Scientist: The target is an HPr domain-containing protein from Desulfobulbus sp., possibly just one domain of it. The binder is an 88-residue minibinder.

Target sequence: MSVESLECRVNNPKGIHCRVATRIAEIVSSHDSQVQIAGSEKSADCASILDILSLALTRNSRVVFTADGRDAAVVLDALQSLLAKTEDP

Starting binder: SLIRAAKEQAREILREIEKEPGFEEHHEITEELIELNEELLEKADEEEEEEEEEEEGEERRRRYRQIRLISAALLELYFRYKAAKKAQ

Structure prediction before any mutation:
Amino acid sequence: MSVESLECRVNNPKGIHCRVATRIAEIVSSHDSQVQIAGSEKSADCASILDILSLALTRNSRVVFTADGRDAAVVLDALQSLLAKTEDP
Amino acid sequence: SLIRAAKEQAREILREIEKEPGFEEHHEITEELIELNEELLEKADEEEEEEEEEEEGEERRRRYRQIRLISAALLELYFRYKAAKKAQ
């Protein structure tokens, strides 16, 4: 069990919209870690599409993922790869 | 199967939501989630008409998980809408 954090930049031109938020939640749902995403003013549980969308994160926002679980490093790598892309997933 | 059950549950939720005409237009996010879920369901139907391969099997599982997550989000928004409408 470990807690790890990783800072990412939102590269998608539309920010974290429905397609990206859905893939964030899907990635987390397929791993064994609890993950939070934090913007500048608030954070959300990555298990909830609605919570993620409530952050209203736009292109070039800097976010911090914090993962707590036995595959924390693996899930963080997947999330970083997702946010690095400019194309919709 | 779990995939078939997820597709049936998602379709049932969409049918119930359709009975409430003001819900889809109530929030822009709602419309986007409905459209995304319908797109994923259409792709899932196309997969049933094609032969499966191992790599397509994993992509199919990812799509099923997305369908479930979107359906849960829509159901939550639907209940919030119904509660707000009742409180008027």

What does the site look like?

Colleague: It is mostly helical. The target presents Cys18, Arg19, Thr22, Arg23, Ala25, Glu26, Ser29 and Ser30 along one stretch, with His17 in a loop and a hydrophobic patch of Ile49, Leu50 and Leu53. The binder faces it with helices 3 and 4. Every structure and outcome here comes from computation, with no lab measurement.

Scientist: Each mutant is compared with the best design so far, the reference. What does the binder swap Glu39→Val do?

Colleague: It scores below the reference. Glu39, on helix 3, forms a salt bridge with the target's Arg19. Valine still touches that arginine but cannot pair with its charge, which probably explains the loss. A new contact between binder Ala73 and target Ile49 does not compensate.

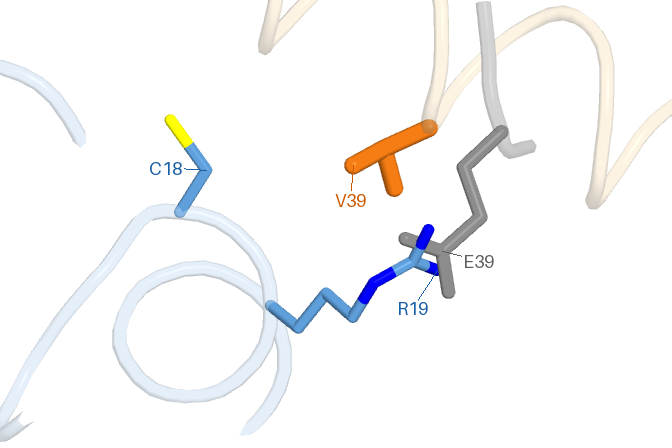
Glu39→Val near the target's Cys18 and Arg19, with the old binder overlaid on the new pose, the old side chain gray, the new one orange and target residues blue. Here and below, any dashes link polar atoms that lie close in one sampled model; the text goes by what most predictions agree on, which may be fewer bonds.

Scientist: And Glu42→Asp?

Colleague: That is predicted to be harmless. The swap shortens a helix 3 side chain while keeping its charge, and neither version steadily touches the target.

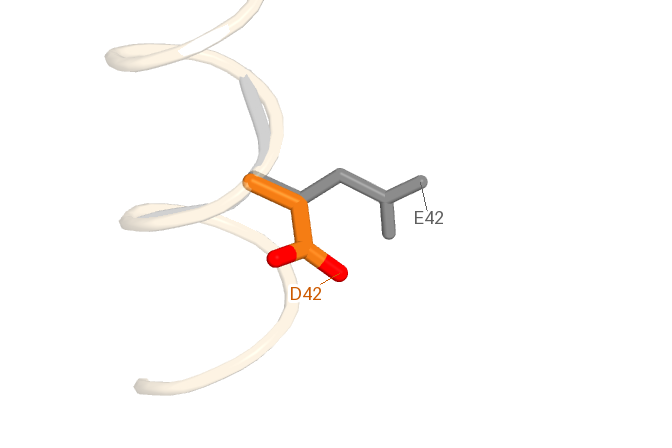
Glu42→Asp, with no target residue close enough to draw.

Scientist: What about Ala73→Val/Leu77→Val?

Colleague: The modelled interaction gets much weaker. Both helix 4 residues rest on the target's Leu50. Val73 also reaches Ile49, while the shorter Val77 only grazes Leu50. Crowding, lost reach or valine's modest fit to helices could be responsible, and the two swaps cannot be separated.

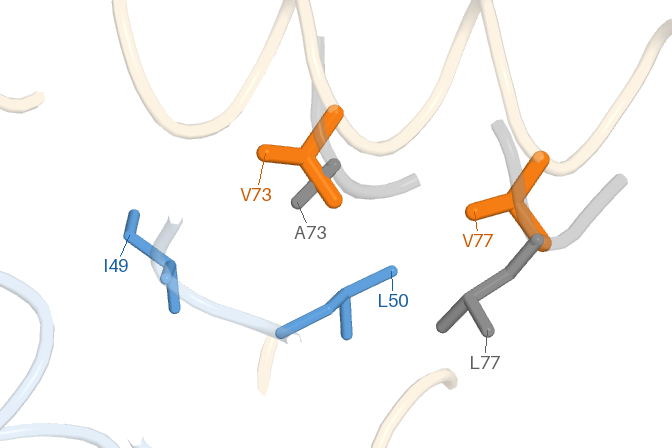
Ala73→Val/Leu77→Val with the target's Ile49 and Leu50.

Scientist: How does Leu36→Asp/Gln66→Asn fare?

Colleague: It scores far below the reference, with no reliable pose. In the reference, Leu36 lies against the target's Arg19, and Gln66 against Thr22 and Glu26. Aspartate might seem a natural partner for arginine, but it gives up leucine's hydrophobic surface, and asparagine has less reach than glutamine. Either could matter.

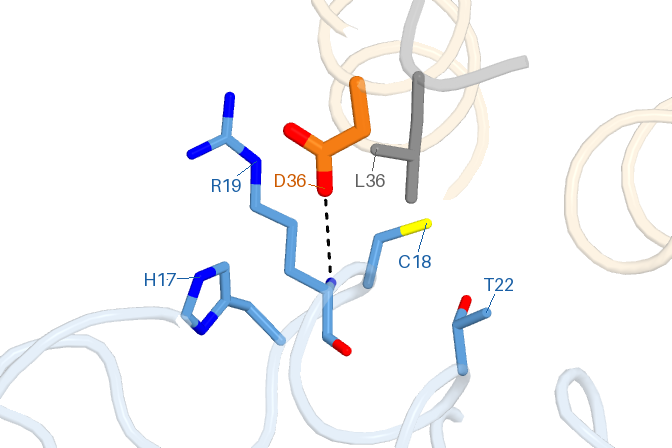
Leu36→Asp amid the target's His17, Cys18, Arg19 and Thr22.

Scientist: What happens with Lys86→Ala?

Colleague: The prediction is essentially unchanged. This position, near the end of helix 4, has no lasting target contact before or after.

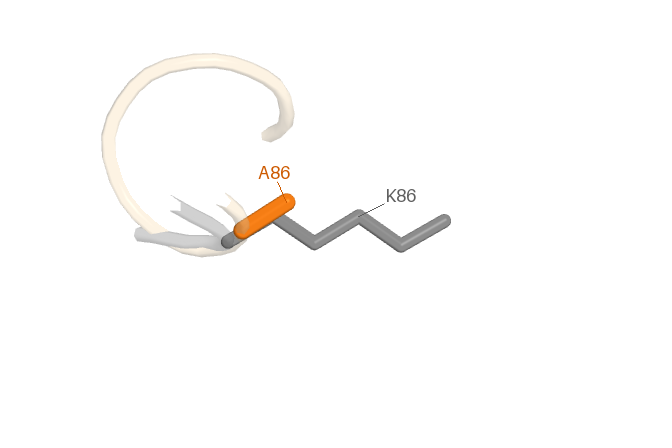
Lys86→Ala, with no target residue in drawing range.

Scientist: And its neighbor, Lys85→Val?

Colleague: That mutant is a poorer predicted binder. Neither lysine nor valine steadily touches the target here, so the contacts do not explain it.

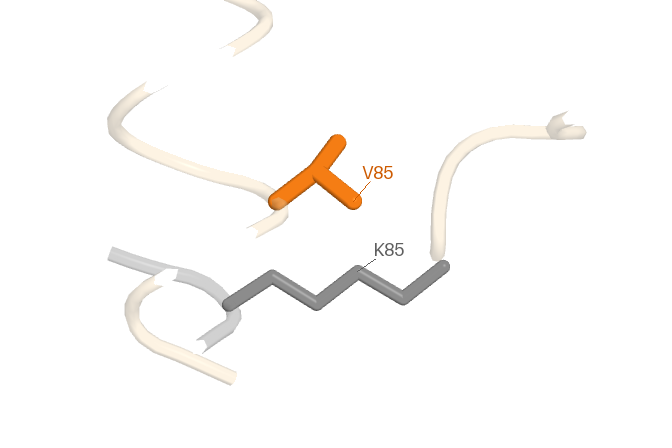
Lys85→Val, with the old binder overlaid on the new pose and no target residue nearby.

Scientist: What does Arg65→Ile do?

Colleague: It scores level with the reference, so it is not kept. Arg65, on helix 4, touches the target's Ser30 and forms a salt bridge with Glu26. Isoleucine only leans against Glu26. Apparently this salt bridge is dispensable, at least with a sizeable side chain in its place.

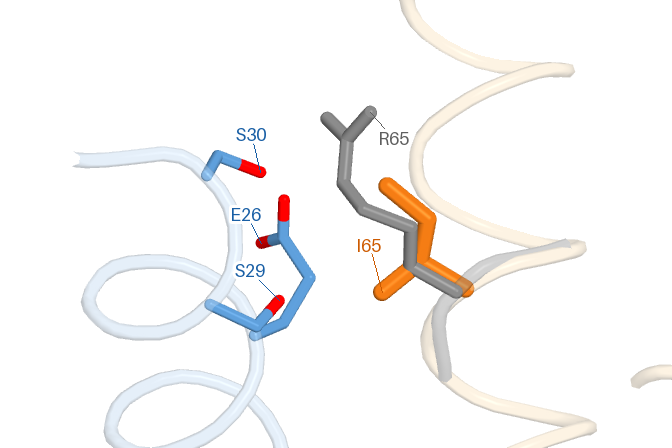
Arg65→Ile facing the target's Glu26, Ser29 and Ser30.

Scientist: How about Leu36→Ala?

Colleague: It is expected to hurt badly. Alanine hardly reaches the target's Arg19, and binder Arg65 loses its contact with Ser30. This single swap suggests that leucine's bulk matters, plausibly because it covers the hydrocarbon part of the arginine side chain.

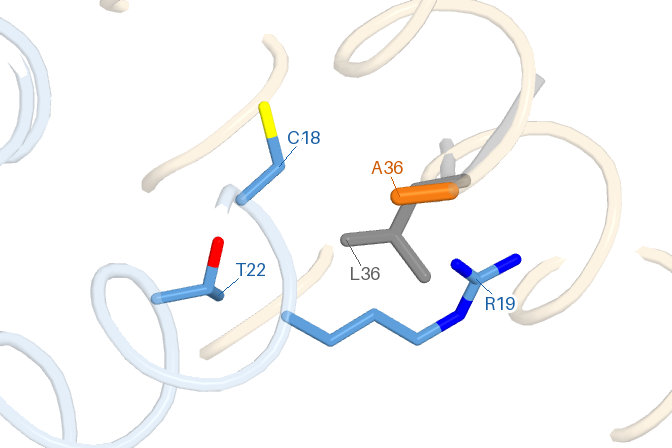
Leu36→Ala beside the target's Cys18, Arg19 and Thr22.

Scientist: And Glu39→Trp/Leu77→Phe?

Colleague: The pair is predicted to be very harmful, and no dependable pose emerges. Tryptophan removes the charge that pairs with the target's Arg19, while phenylalanine puts a rigid ring where leucine meets Leu50. Lost charge and excess bulk are both possible causes.

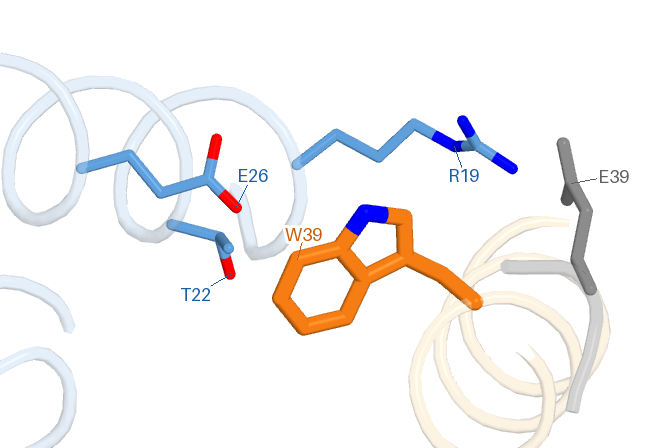
Glu39→Trp near the target's Arg19, Thr22 and Glu26.

Scientist: What comes of Glu39→Thr/Ile70→Ala?

Colleague: A much poorer predicted binder, again without a trustworthy pose. Threonine cannot form the salt bridge with the target's Arg19, and alanine trims the helix 4 side chain that rests on Thr22. This mutant alone cannot apportion the damage.

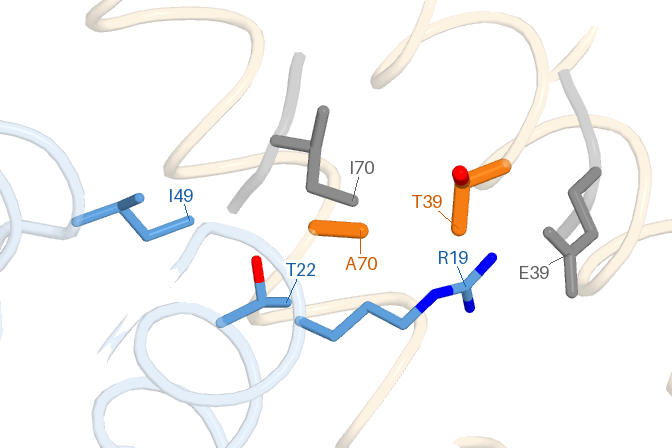
Glu39→Thr/Ile70→Ala overlaid on the earlier design's pose, with the target's Arg19, Thr22 and Ile49.

Scientist: What about Arg62→Ile/Ile70→Ala?

Colleague: It scores above the reference and replaces it, so both swaps carry forward. Arg62, on helix 4, sits near the target's Arg23, a like charge. Isoleucine removes that likely repulsion and still touches Glu26. Ala70 only brushes Thr22 and Ile49. Meanwhile binder Glu32 gains a hydrogen bond to the Cys18 backbone and Leu36 adds contacts with Cys18 and Thr22, although Leu77 leaves Leu50.

The smaller residue at 70 may let helix 3 settle closer, but neither swap is tested alone. Since Ala70 is tolerated here, Thr39 looks the likelier problem in the previous mutant.

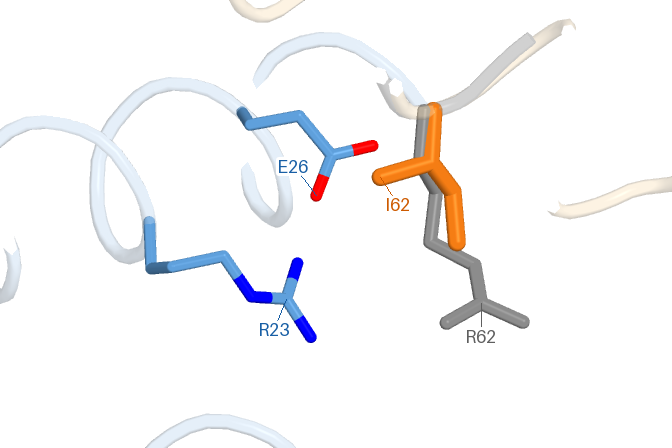
Arg62→Ile beside the target's Arg23 and Glu26.

Scientist: From that reference, what does Ala84→Leu do?

Colleague: It is predicted to be neutral. Neither residue at this helix 4 position holds a target contact. Binder Ile29 regains its starting contact with the target's Leu53, with no evident benefit.

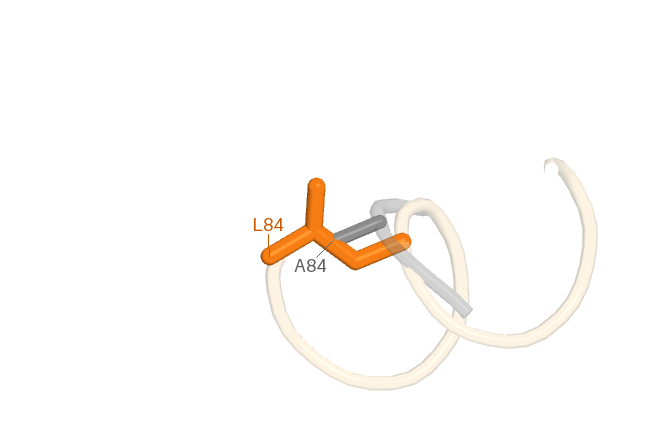
Ala84→Leu, with no target residue near enough to show.

Scientist: And Glu12→Arg?

Colleague: The modelled interaction gets stronger, and this becomes the reference. Position 12 is on helix 1 and has no steady target contact with either residue, so the interface offers no explanation. The charge reversal might act through the binder's own fold or overall charge, but that is a guess.

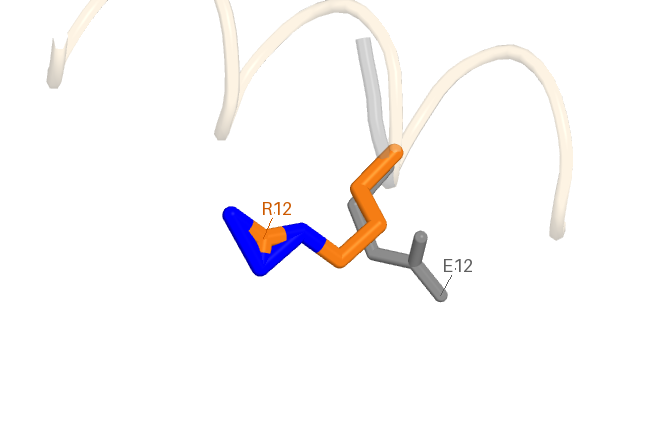
Glu12→Arg, with no target residue within drawing distance.

Scientist: How does Glu42→Asp/Glu54→Gly do?

Colleague: It falls far below the reference and has no convincing pose. Neither glutamate steadily touches the target. Asp42 alone is harmless in the starting design, so suspicion falls on Gly54, whose flexibility could loosen helix 4.

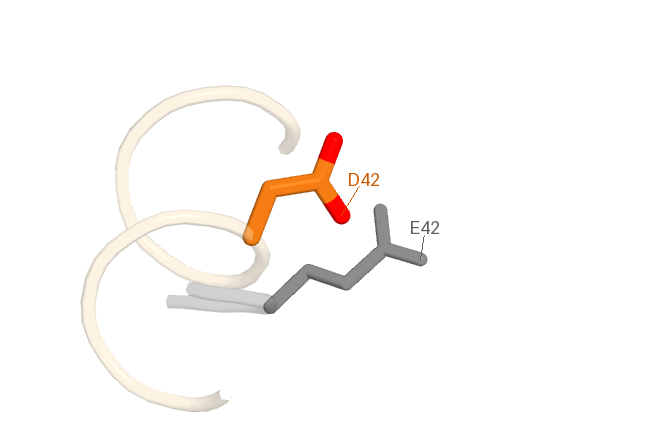
Glu42→Asp overlaid on the earlier design's pose, with no target residue nearby.

Scientist: What does Gln66→Met do?

Colleague: It is predicted to be very harmful, leaving the pose uncertain. Gln66, on helix 4, lies against the target's Thr22 and Glu26. Methionine is similar in size but lacks the amide, so these polar neighbors may prefer a polar partner, though no specific hydrogen bond is evident.

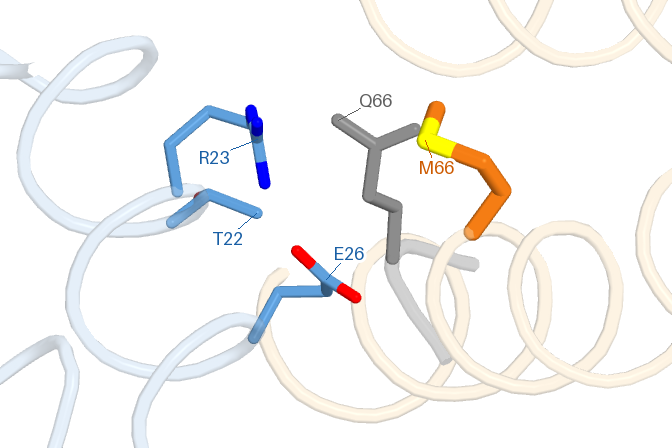
Gln66→Met overlaid on the earlier design's pose, with the target's Thr22, Arg23 and Glu26.

Scientist: And Glu39→Val/Gln66→Met together?

Colleague: The modelled interaction is much weaker than the reference's, and the binder shifts. Val39 touches the target's Arg19 and Thr22 without a salt bridge, and Met66 lies on Ala25 and Glu26. Binder Glu35 gains a salt bridge to Lys14 and hydrogen bonds to His17 and the Cys18 backbone. However, binder Glu32 lets go of His17 and Cys18, and Leu33 leaves Cys18. Each swap is also unfavorable alone, and the new polar contacts do not rescue the pair.

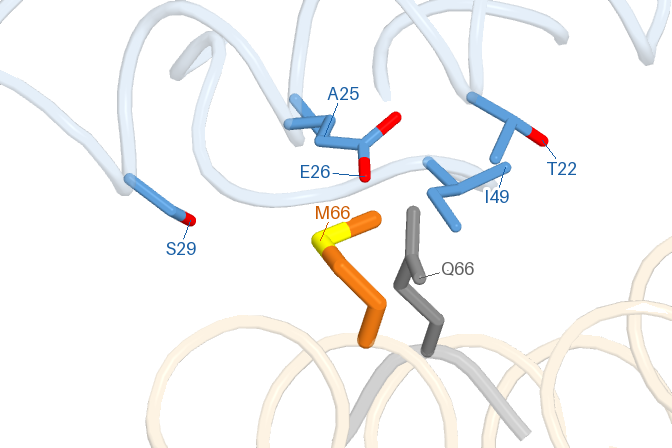
Gln66→Met near the target's Thr22, Ala25 and Glu26, with the old binder overlaid on the new pose.

Scientist: What about Leu33→Val?

Colleague: It is expected to hurt. Leu33, on helix 3, sits against the target's Cys18, whereas valine only skims Cys18, Leu50 and Leu53. Binder Glu32 also loses His17, although Leu77 returns to Leu50. Valine is probably too short to fill this hydrophobic spot.

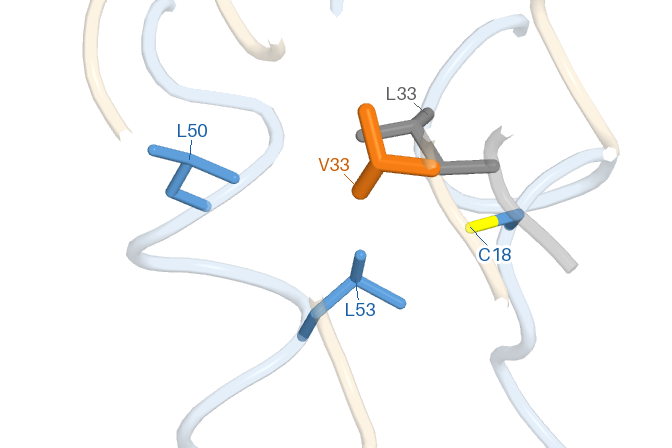
Leu33→Val among the target's Cys18, Leu50 and Leu53.

Scientist: How does Glu32→Val fare?

Colleague: It is a far poorer predicted binder, with no well-defined pose. Glu32, on helix 3, touches the target's His17 and Cys18 and hydrogen-bonds to the Cys18 backbone. Valine's side chain cannot make that bond, which likely helps anchor this edge of the interface.

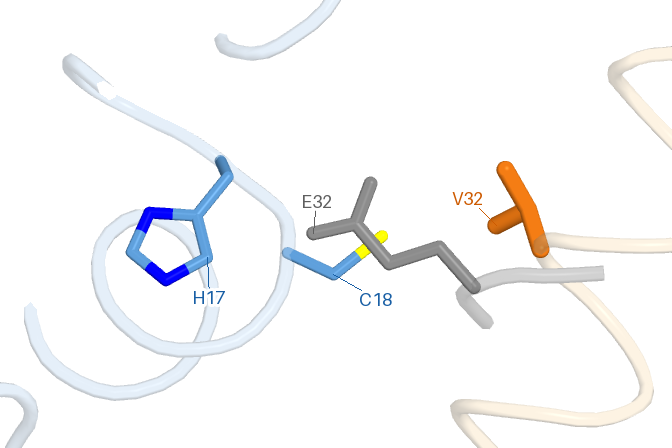
Glu32→Val overlaid on the earlier design's pose, with the target's His17 and Cys18.

Scientist: And Ala70→Pro?

Colleague: It scores far below the reference, and the binder cannot be placed with confidence. Ala70 has only slight contact with the target's Thr22 and Ile49, so the likelier cause is the backbone. Proline lacks the amide hydrogen a helix needs and could kink helix 4 within the binding face.

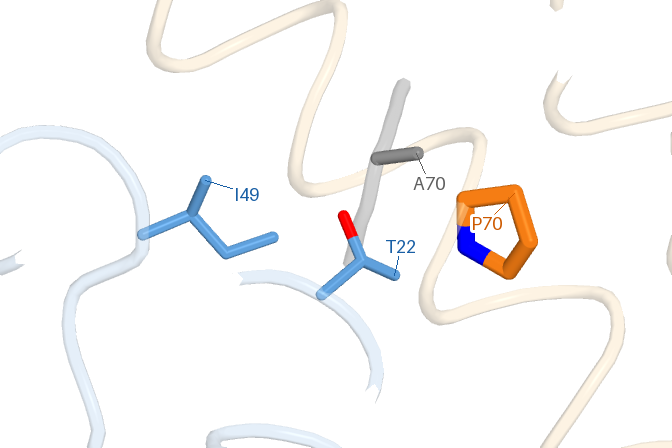
Ala70→Pro overlaid on the earlier design's pose, with the target's Thr22 and Ile49.

Scientist: Which design comes out best overall?

Colleague: The one carrying Glu12→Arg/Arg62→Ile/Ile70→Ala. It scores above the start, and its predicted interface is confident.

Final binder: SLIRAAKEQARRILREIEKEPGFEEHHEITEELIELNEELLEKADEEEEEEEEEEEGEERRIRYRQIRLASAALLELYFRYKAAKKAQ

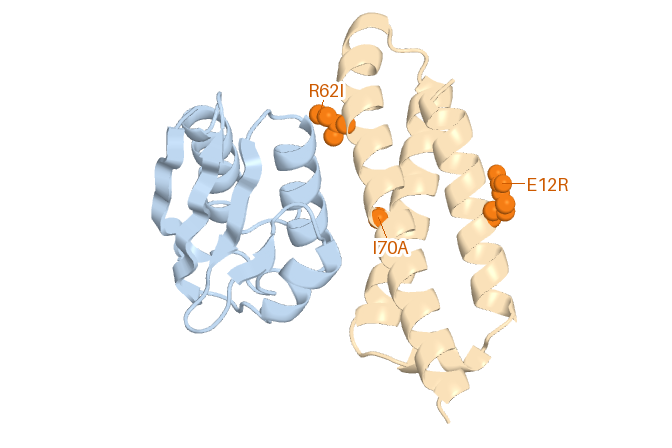
The final complex, with the target pale blue, the binder pale orange and side chains that differ from the start as orange spheres.

Scientist: So what does this target want from a binder?

Colleague: On binder helix 3, the predictions favor glutamate at 32 for the target's His17 and Cys18 backbone, leucines at 33 and 36 to cover Cys18, Arg19 and Thr22, and glutamate at 39 to pair with Arg19.

On helix 4, they favor polar Gln66 against the target's Thr22 and Glu26, and uncharged Ile62 near Arg23 together with small Ala70. Position 65 accepts arginine or isoleucine. Binder Ala73 meets Ile49 and Leu50, while Leu69 and Glu76 contribute contacts that remain untested. Away from the interface, Arg12 and Lys85 are preferred for unclear reasons.

The predictions argue against shrinking the leucines at 33 and 36, removing the acids at 32 and 39, putting methionine at 66 or valines at both 73 and 77, and placing proline, or probably glycine, within helix 4.